Binder mutations against a putative Fis-like DNA-binding protein: questions and answers

The target is a putative Fis-like DNA-binding protein from Sutterellaceae, and the sequence shown may be one domain of it.

Target: MTEAEKKQGDNEQDELARLVVSRVEDYVRDLDGVDGLPIHGMIVSAVERPLFRWAMNKAGQNQKLAAKILGINRNTLHKKLREQGFWNAP

Starting binder, a minibinder of 66 residues: SPNLSPEERAEKAEFRKLQDEMVESAKEIGAKKMDKLEKRGVPKEQADRLYSNFVGIVKTALAMFQ

A model of the two together, with the target as the first chain:
Amino acid sequence: MTEAEKKQGDNEQDELARLVVSRVEDYVRDLDGVDGLPIHGMIVSAVERPLFRWAMNKAGQNQKLAAKILGINRNTLHKKLREQGFWNAP
Amino acid sequence: SPNLSPEERAEKAEFRKLQDEMVESAKEIGAKKMDKLEKRGVPKEQADRLYSNFVGIVKTALAMFQ
Repeated sequence: MTEAEKKQGDNEQDELARLVVSRVEDYVRDLDGVDGLPIHGMIVSAVERPLFRWAMNKAGQNQKLAAKILGINRNTLHKKLREQGFWNAP
Repeated sequence: SPNLSPEERAEKAEFRKLQDEMVESAKEIGAKKMDKLEKRGVPKEQADRLYSNFVGIVKTALAMFQ
């Protein structure tokens, strides 16, 4: 990549980051004192559920390998999968 | 890049599918939370804006990985 193309890519990432912050600010403004909407937990759940499903499928349901693919501690993955009821939920 | 190998193209398509699933997951989580808010008396218009903003946050954040 040329120096100019690198600069353009970095500027695009900065613009996307600013847009994310702006959308979070809009969300907080629209809350208007309403509670019960834990944005951190909602975002984490929205991303982790399909990501963990993908990683477990990639790993052939081998939890140790899935944790390696995800770059997280095996015990952390086990706890999160159990909390989500992902593979033991009725 | 237009010179992606077949393996690289398959990986890119798999990643896009995962991103789509994350957006759908956000829609499910958002819809359930907003339904609970409406039952608590939060106006539907406010809940609809909160839903759209939440899903929008997830979509925008995912664009950073493209």

Every structure and every verdict on binding below is computed, not measured, so whether any of these proteins really binds is unknown.

Q: Residue N53 of the binder lies on helix 2, facing the target's helices. Could N53D boost the avidity of the binder for the target?

A: Yes, it is predicted to boost binding, by a plain margin, and N53D is carried forward. Before the change, N53 rests against the target's Y27 and hydrogen-bonds to its D30. Afterwards D53 keeps Y27 and reaches the target's D26, but the hydrogen bond is gone and its negative charge sits close to D30, which is also negative. Like charges repel, so these contacts do not explain the predicted gain. The reason stays open.

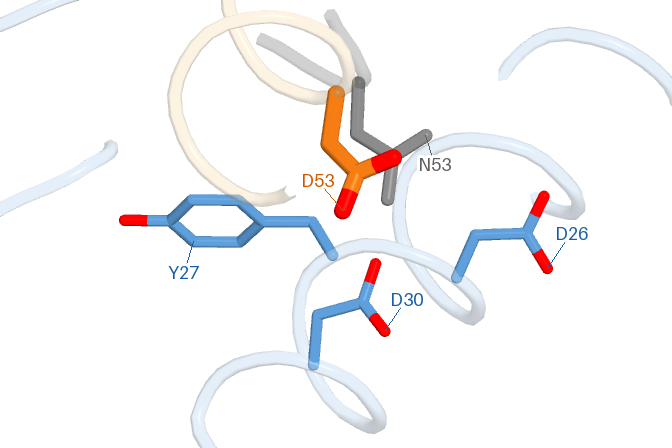
N53D in close-up, with the old side chain in gray, the new one in orange, and the target's D26, Y27 and D30 in blue. Throughout, dashed lines are the polar contacts of just the one model drawn; the description keeps to bonds found in a majority of the models.

Q: The binder's L37, on helix 1, sits against the target's V34 and the target's own L37. Is complex formation with the target favoured or disfavoured by L37F?

A: Disfavoured, according to the prediction, so the best design so far keeps its leucine. The new F37 still touches the target's V34 and L37. What changes is around it: the binder's M34 and L50 both lose their contact with the target's L37, while M64 gains a backbone hydrogen bond to Q13. The larger aromatic ring probably crowds out neighbours that share the same greasy spot.

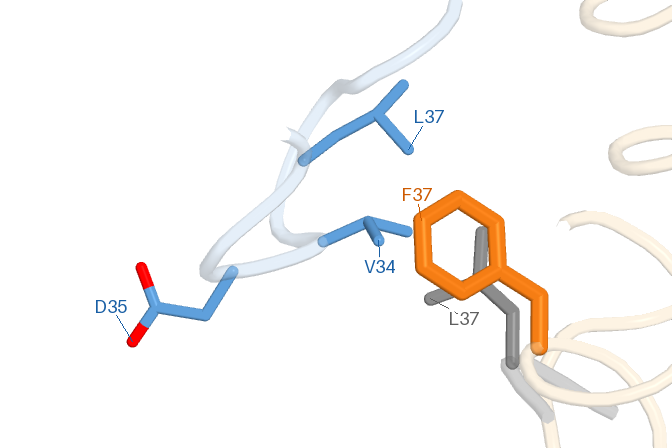
L37F in close-up, with the target's V34, D35 and L37.

Q: I57 of the binder, on helix 2, lies against R23, V24 and Y27 of the target. Is binding to the target worse or better with I57A?

A: Worse, and by a large predicted margin, so the mutation is dropped. Alanine has only a stub of a side chain. A57 keeps no more than a faint touch on R23 and loses V24 and Y27 altogether, and the binder's M34 also lets go of the target's L37. The likely reason is lost size: a sizeable apolar contact disappears and nothing replaces it.

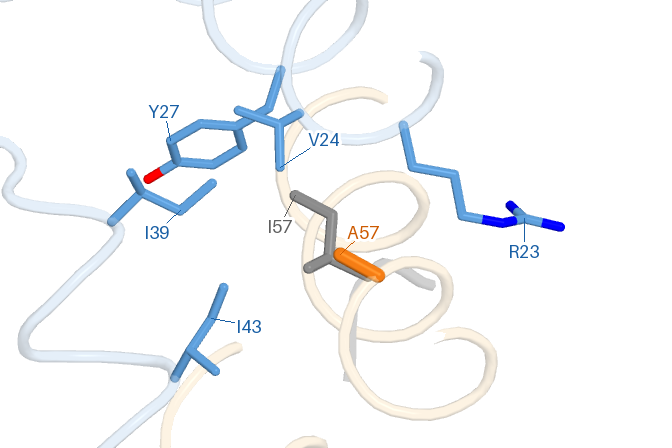
I57A in close-up, with the target's R23, V24, Y27, I39 and I43.

Q: Position 53 on helix 2 now holds the aspartate carried forward earlier. Could D53Y boost the avidity of the binder for the target?

A: No, the mutant is predicted to bind less well, and D53 stays. On contacts alone it looks respectable: Y53 rests against D26, Y27 and D30 of the target, one residue more than the aspartate does, and the like charge near D30 is gone. The only loss elsewhere is between the binder's K33 and the target's P38. The contacts therefore don't account for the result, though a bulky ring may simply suit this spot poorly.

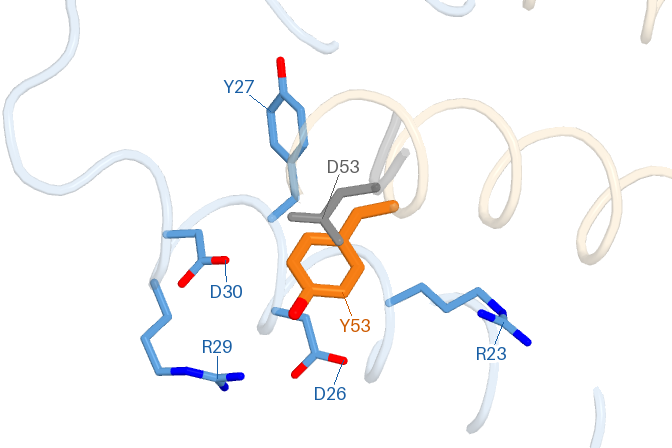
D53Y in close-up, with the target's R23, D26, Y27, R29 and D30.

Q: L18 on the binder's helix 1 nestles against P50, L51 and W54 of the target. Is complex formation with the target favoured or disfavoured by L18W?

A: Strongly disfavoured, by prediction, and the best design so far is unchanged. Tryptophan is larger and still largely apolar, yet W18 makes less contact, not more: it only grazes P50 and loses L51 and W54. The binder's M64 also loses A17. The ring is probably too big for the space that leucine fills.

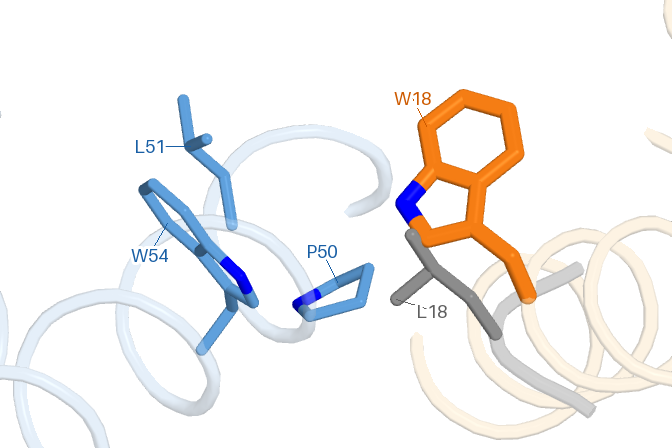
L18W in close-up, with the target's P50, L51 and W54.

Q: T60, on helix 2 of the binder, touches L19 and V20 of the target and hydrogen-bonds to R23. Is binding to the target worse or better with T60I?

A: Neither; predicted binding is essentially unchanged, and T60 stays. I60 still lies against L19 and V20, and it now makes apolar contact with R23 in place of the hydrogen bond, which isoleucine's side chain cannot form. The extra greasy surface plausibly makes up for the lost polar contact.

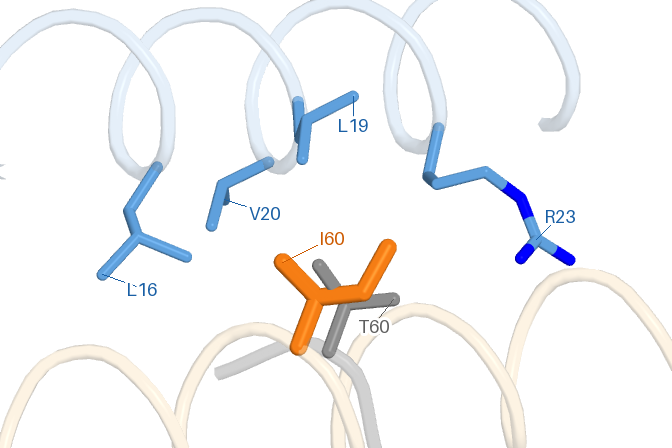
T60I in close-up, with the target's L16, L19, V20 and R23.

Q: The binder's L37 comes up again, this time swapped for a polar residue. Could L37N boost the avidity of the binder for the target?

A: No, it is expected to weaken binding, by prediction, so the leucine remains. N37 only brushes V34 and loses the target's L37. Around it, the binder's M34 and L50 also let go of the target's L37, and K33 loses P38, while M64 gains a backbone hydrogen bond to Q13. Asparagine is smaller than phenylalanine and polar, so the likely problem here is a lack of greasy surface rather than crowding.

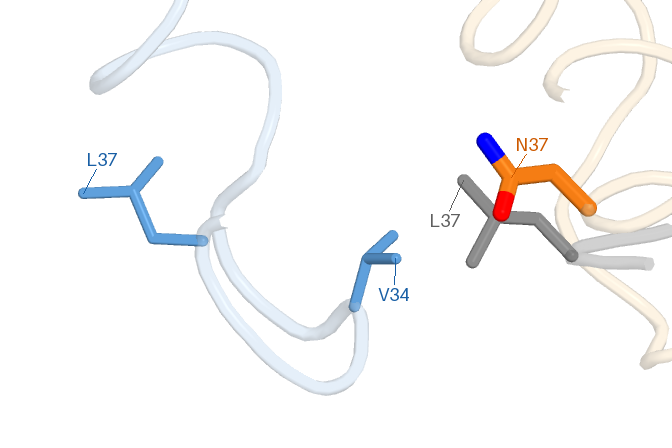
L37N in close-up, with the target's V34 and L37.

Q: E21 on the binder's helix 1 lies at the margin of the contact, just reaching P50 and R53 of the target. Is complex formation with the target favoured or disfavoured by E21M?

A: Neither; formation is predicted to be about as favourable as before, and E21 stays. M21 settles more firmly against P50 but no longer reaches R53. Trading a charged side chain for an apolar one brings a little more contact with the proline, apparently too little to matter.

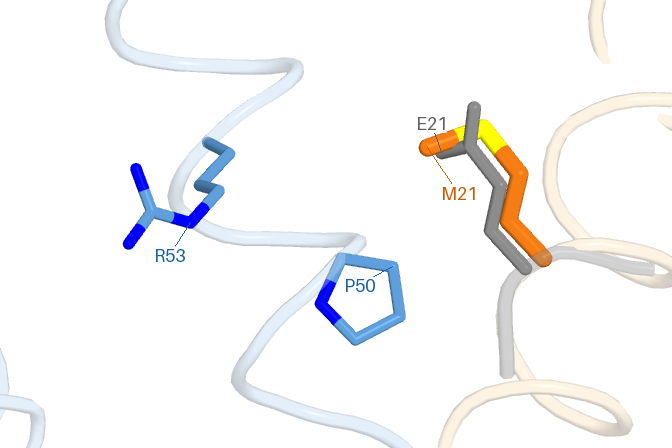
E21M in close-up, with the target's P50 and R53.

Q: R49 on the binder's helix 2 forms a salt bridge with the target's D30. Is binding to the target worse or better with R49H?

A: Neither; it is predicted to stay about level, and R49 is kept. The salt bridge disappears, and H49 has only a slight touch on D30. That so visible a contact can go at no predicted cost suggests that it adds little here, perhaps because charged groups must give up water in order to pair.

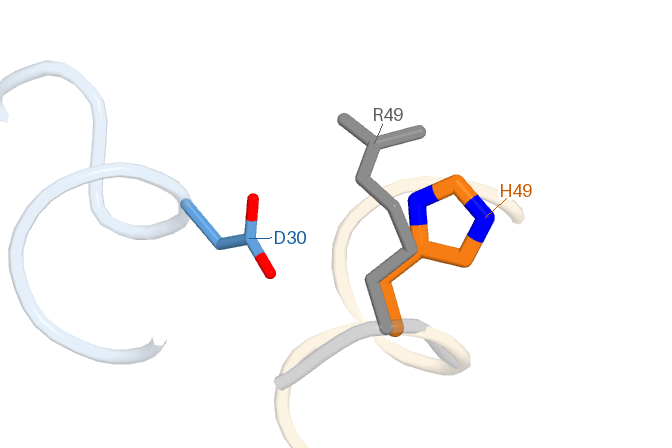
R49H in close-up, with the target's D30.

Q: R40, near the end of the binder's helix 1, uses its side chain to hydrogen-bond to the backbone of D35, in a target loop. Could R40H boost the avidity of the binder for the target?

A: No, binding is predicted to stay level, and the arginine is retained. H40 has no lasting contact with the target, so the hydrogen bond is simply lost. Histidine is shorter than arginine, which probably explains the lost reach. The level outcome suggests that this single polar contact carries little weight.

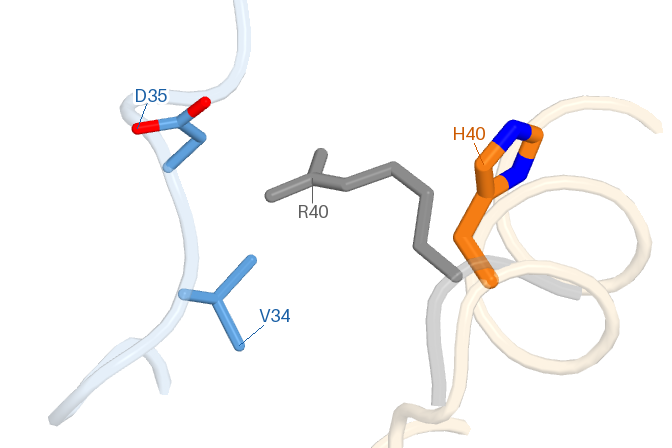
R40H in close-up, with the target's V34 and D35.

Q: L50 sits in the middle of the binder's helix 2, against Y27, D30, L31 and L37 of the target. Is complex formation with the target favoured or disfavoured by L50N?

A: Strongly disfavoured, by prediction, so L50 remains. N50 holds on to Y27 and L31 but loses D30 and L37. Nearby, the binder's I29 loses R49 of the target, K33 loses P38 and M34 loses L37. Two gains, the binder's L37 against L31 and F54 against Y27, do not make up for this. A polar side chain most likely fits badly in such a greasy setting.

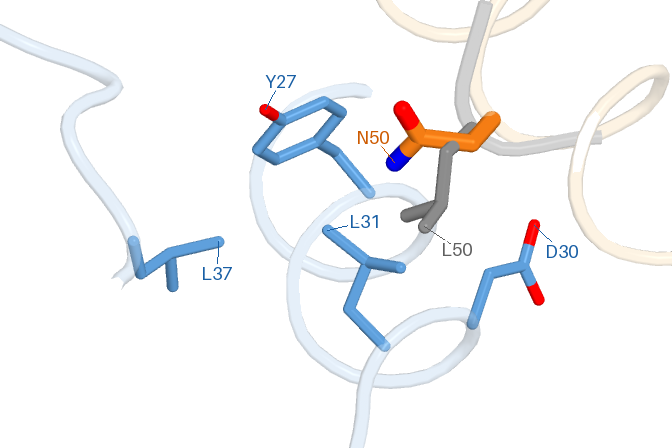
L50N in close-up, with the target's Y27, D30, L31 and L37.

Q: I29 on the binder's helix 1 touches M42, S45, A46 and R49 of the target. Is binding to the target worse or better with I29V?

A: Worse, by prediction, and the isoleucine stays. Valine is just as apolar but one carbon smaller. V29 keeps M42 and A46 and loses S45 and R49. The shorter side chain probably leaves part of the surface uncovered.

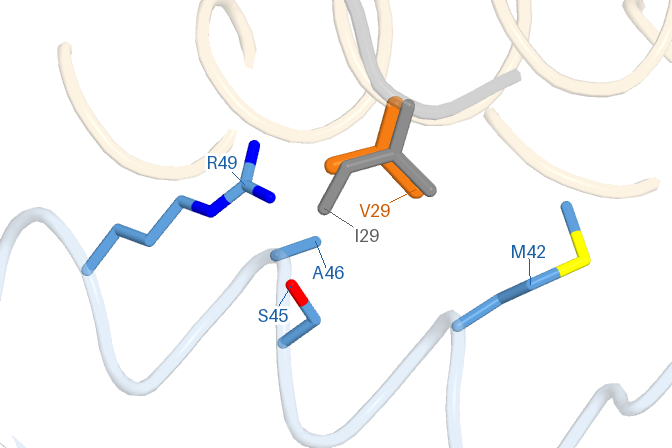
I29V in close-up, with the target's M42, S45, A46 and R49.

Q: Position 50 on helix 2 returns, with leucine replaced by its isomer. Could L50I boost the avidity of the binder for the target?

A: Yes, it is predicted to boost binding, by a plain margin, and L50I joins N53D in the best design so far. I50 touches the same four target residues as before: Y27, D30, L31 and L37. The differences lie nearby. The binder's F54 gains Y27, I57 gains I43 and M64 gains a backbone hydrogen bond to Q13, while K33 loses P38 and V42 loses V34. Since the two side chains are equal in size and both apolar, shape is the likely difference, perhaps by letting neighbours settle closer.

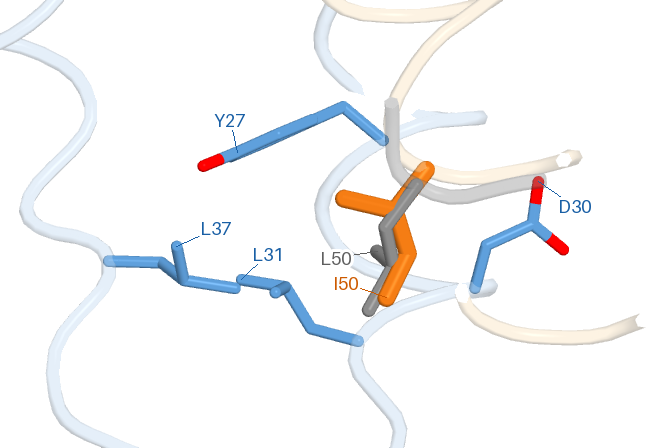
L50I in close-up, with the target's Y27, D30, L31 and L37.

Q: K32 on the binder's helix 1 has no lasting contact with the target. Is complex formation with the target favoured or disfavoured by K32T?

A: Neither; formation is predicted to be unaffected, and K32 stays. T32 makes no lasting contact either. A residue without a steady contact to the partner probably has little direct say in binding, even when its charge is removed.

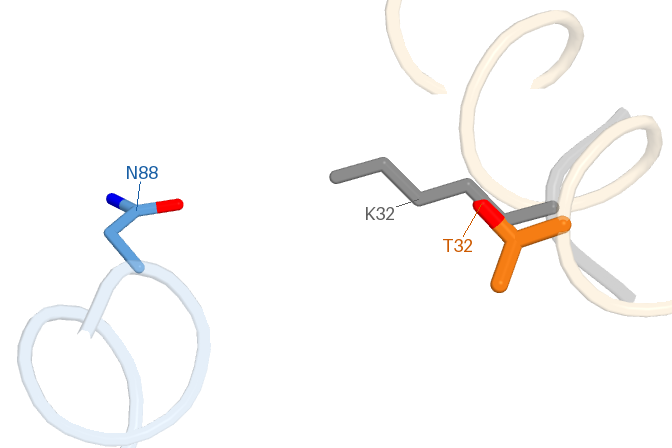
K32T in close-up, with the target's N88.

Q: A61 on the binder's helix 2 just reaches V20 of the target. Is binding to the target worse or better with A61L?

A: Better, by a plain predicted margin, and A61L is carried forward with N53D and L50I. L61 now lies snugly against V20 and extends to I43, and the binder's A63 gains contact with L16. Leucine is larger than alanine and apolar, so it likely covers greasy target surface that alanine leaves exposed.

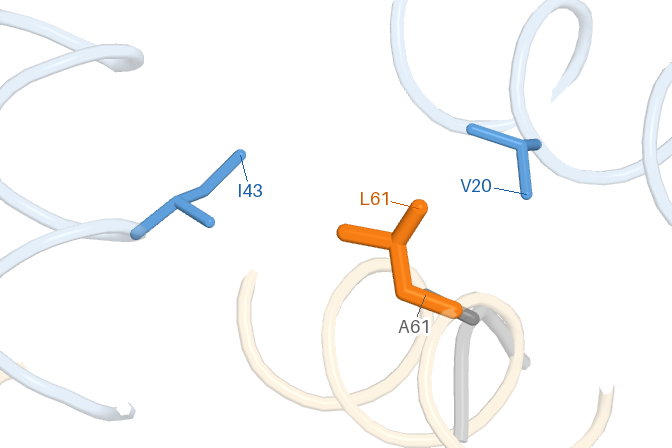
A61L in close-up, with the target's V20 and I43.

Q: D53 on helix 2 is tested once more, this time with a longer side chain of the same charge. Could D53E boost the avidity of the binder for the target?

A: No, binding is predicted to stay level, and the aspartate is kept. E53 touches D26, Y27 and D30, and its negative charge still lies close to D30. Elsewhere the binder's K33 gains a hydrogen bond to the backbone of G36, while R49 loses its packing against D30. With charge preserved and length only slightly increased, a small effect is plausible.

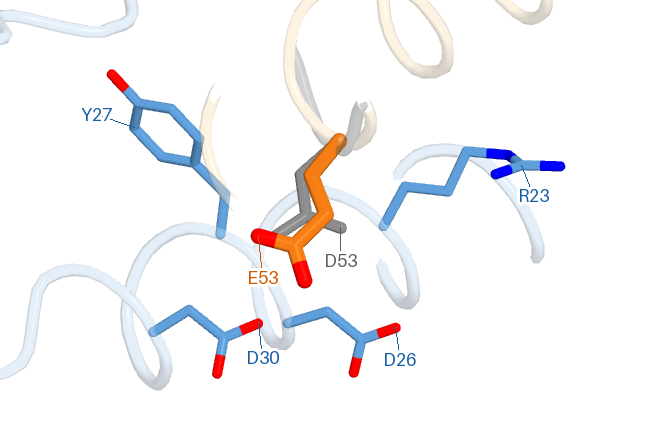
D53E in close-up, with the target's R23, D26, Y27 and D30.

Q: S25 on the binder's helix 1 lies against A46 and P50 of the target, and its side chain hydrogen-bonds to the backbone of A46. Is complex formation with the target favoured or disfavoured by S25I?

A: Disfavoured, by prediction, so S25 stays. I25 keeps A46 and P50 and adds R49, but the hydrogen bond is lost. The binder's M22 also loses L51, F54 loses I39 and A63 loses L16. Isoleucine is bulkier and has no polar group in its side chain; either could be to blame, and this mutant cannot separate them.

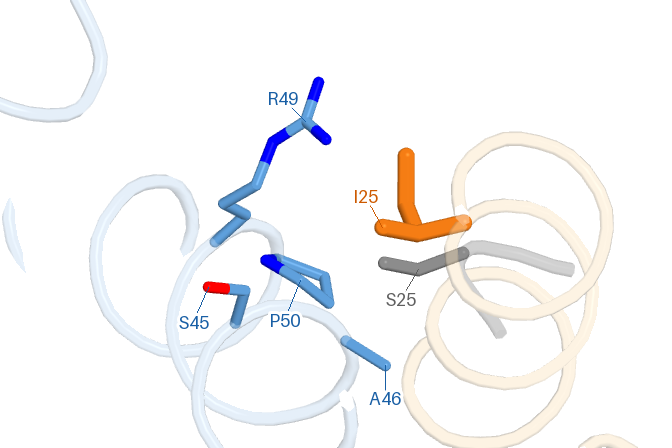
S25I in close-up, with the target's S45, A46, R49 and P50.

Q: I29 on helix 1 gets a second look, now with a longer, more flexible apolar side chain. Is binding to the target worse or better with I29M?

A: Neither; predicted binding is about unchanged, and the isoleucine stays. M29 keeps M42, S45 and A46 and gives up only R49. The binder's I57 gains I39, and K33 loses M42. Methionine, unlike valine, probably has enough length to cover most of the same surface.

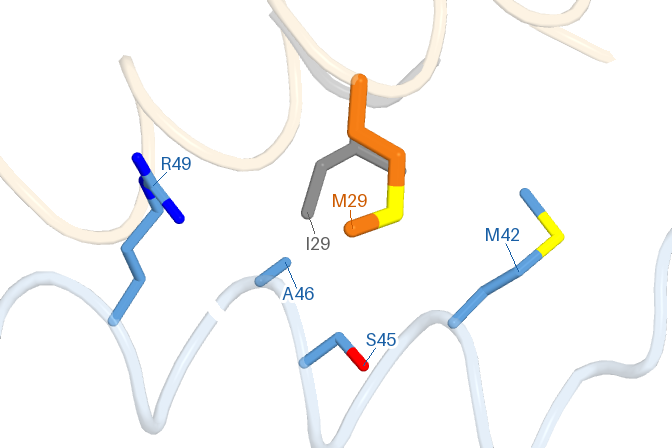
I29M in close-up, with the target's M42, S45, A46 and R49.

The overall best is therefore the starting binder with N53D, L50I and A61L, and it is predicted to bind far better than the start.

Final binder: SPNLSPEERAEKAEFRKLQDEMVESAKEIGAKKMDKLEKRGVPKEQADRIYSDFVGIVKTLLAMFQ

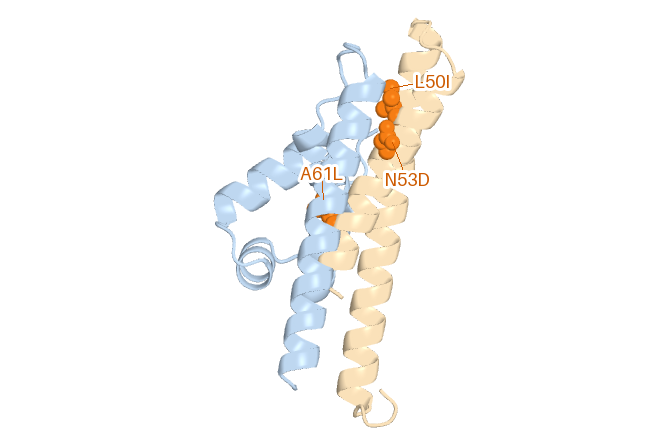
The whole final complex, with the target in pale blue, the binder in pale orange, and the side chains that differ from the start as orange spheres.

What does this target want from a binder? Above all, the predictions favor well-fitted apolar side chains on two helices. On helix 2, position 57 needs more bulk than alanine to cover R23, V24 and Y27. Position 50 favors isoleucine over leucine, and asparagine there is heavily penalised. Position 61 favors leucine, which reaches V20 and I43. On helix 1, position 18 favors leucine against P50, L51 and W54, and tryptophan is best avoided. Position 37 favors leucine over both a larger ring and a polar residue. Position 29 accepts isoleucine or methionine, while valine appears too small.

Polar positions call for more caution. At 53 the predictions favor a short or medium acidic side chain over tyrosine, and aspartate over asparagine, although the contacts do not show why. At 25, serine is favored over isoleucine. By contrast, the polar contacts of R40, R49 and T60 can each be lost at little predicted cost when replaced as tried here, and changes at 21 and 32 matter little. These were single swaps, so losing several such contacts together remains untested. The broader lesson is to fill greasy surface with side chains of the right size and shape, and not to assume that a larger residue, or a longer list of contacts, means stronger predicted binding.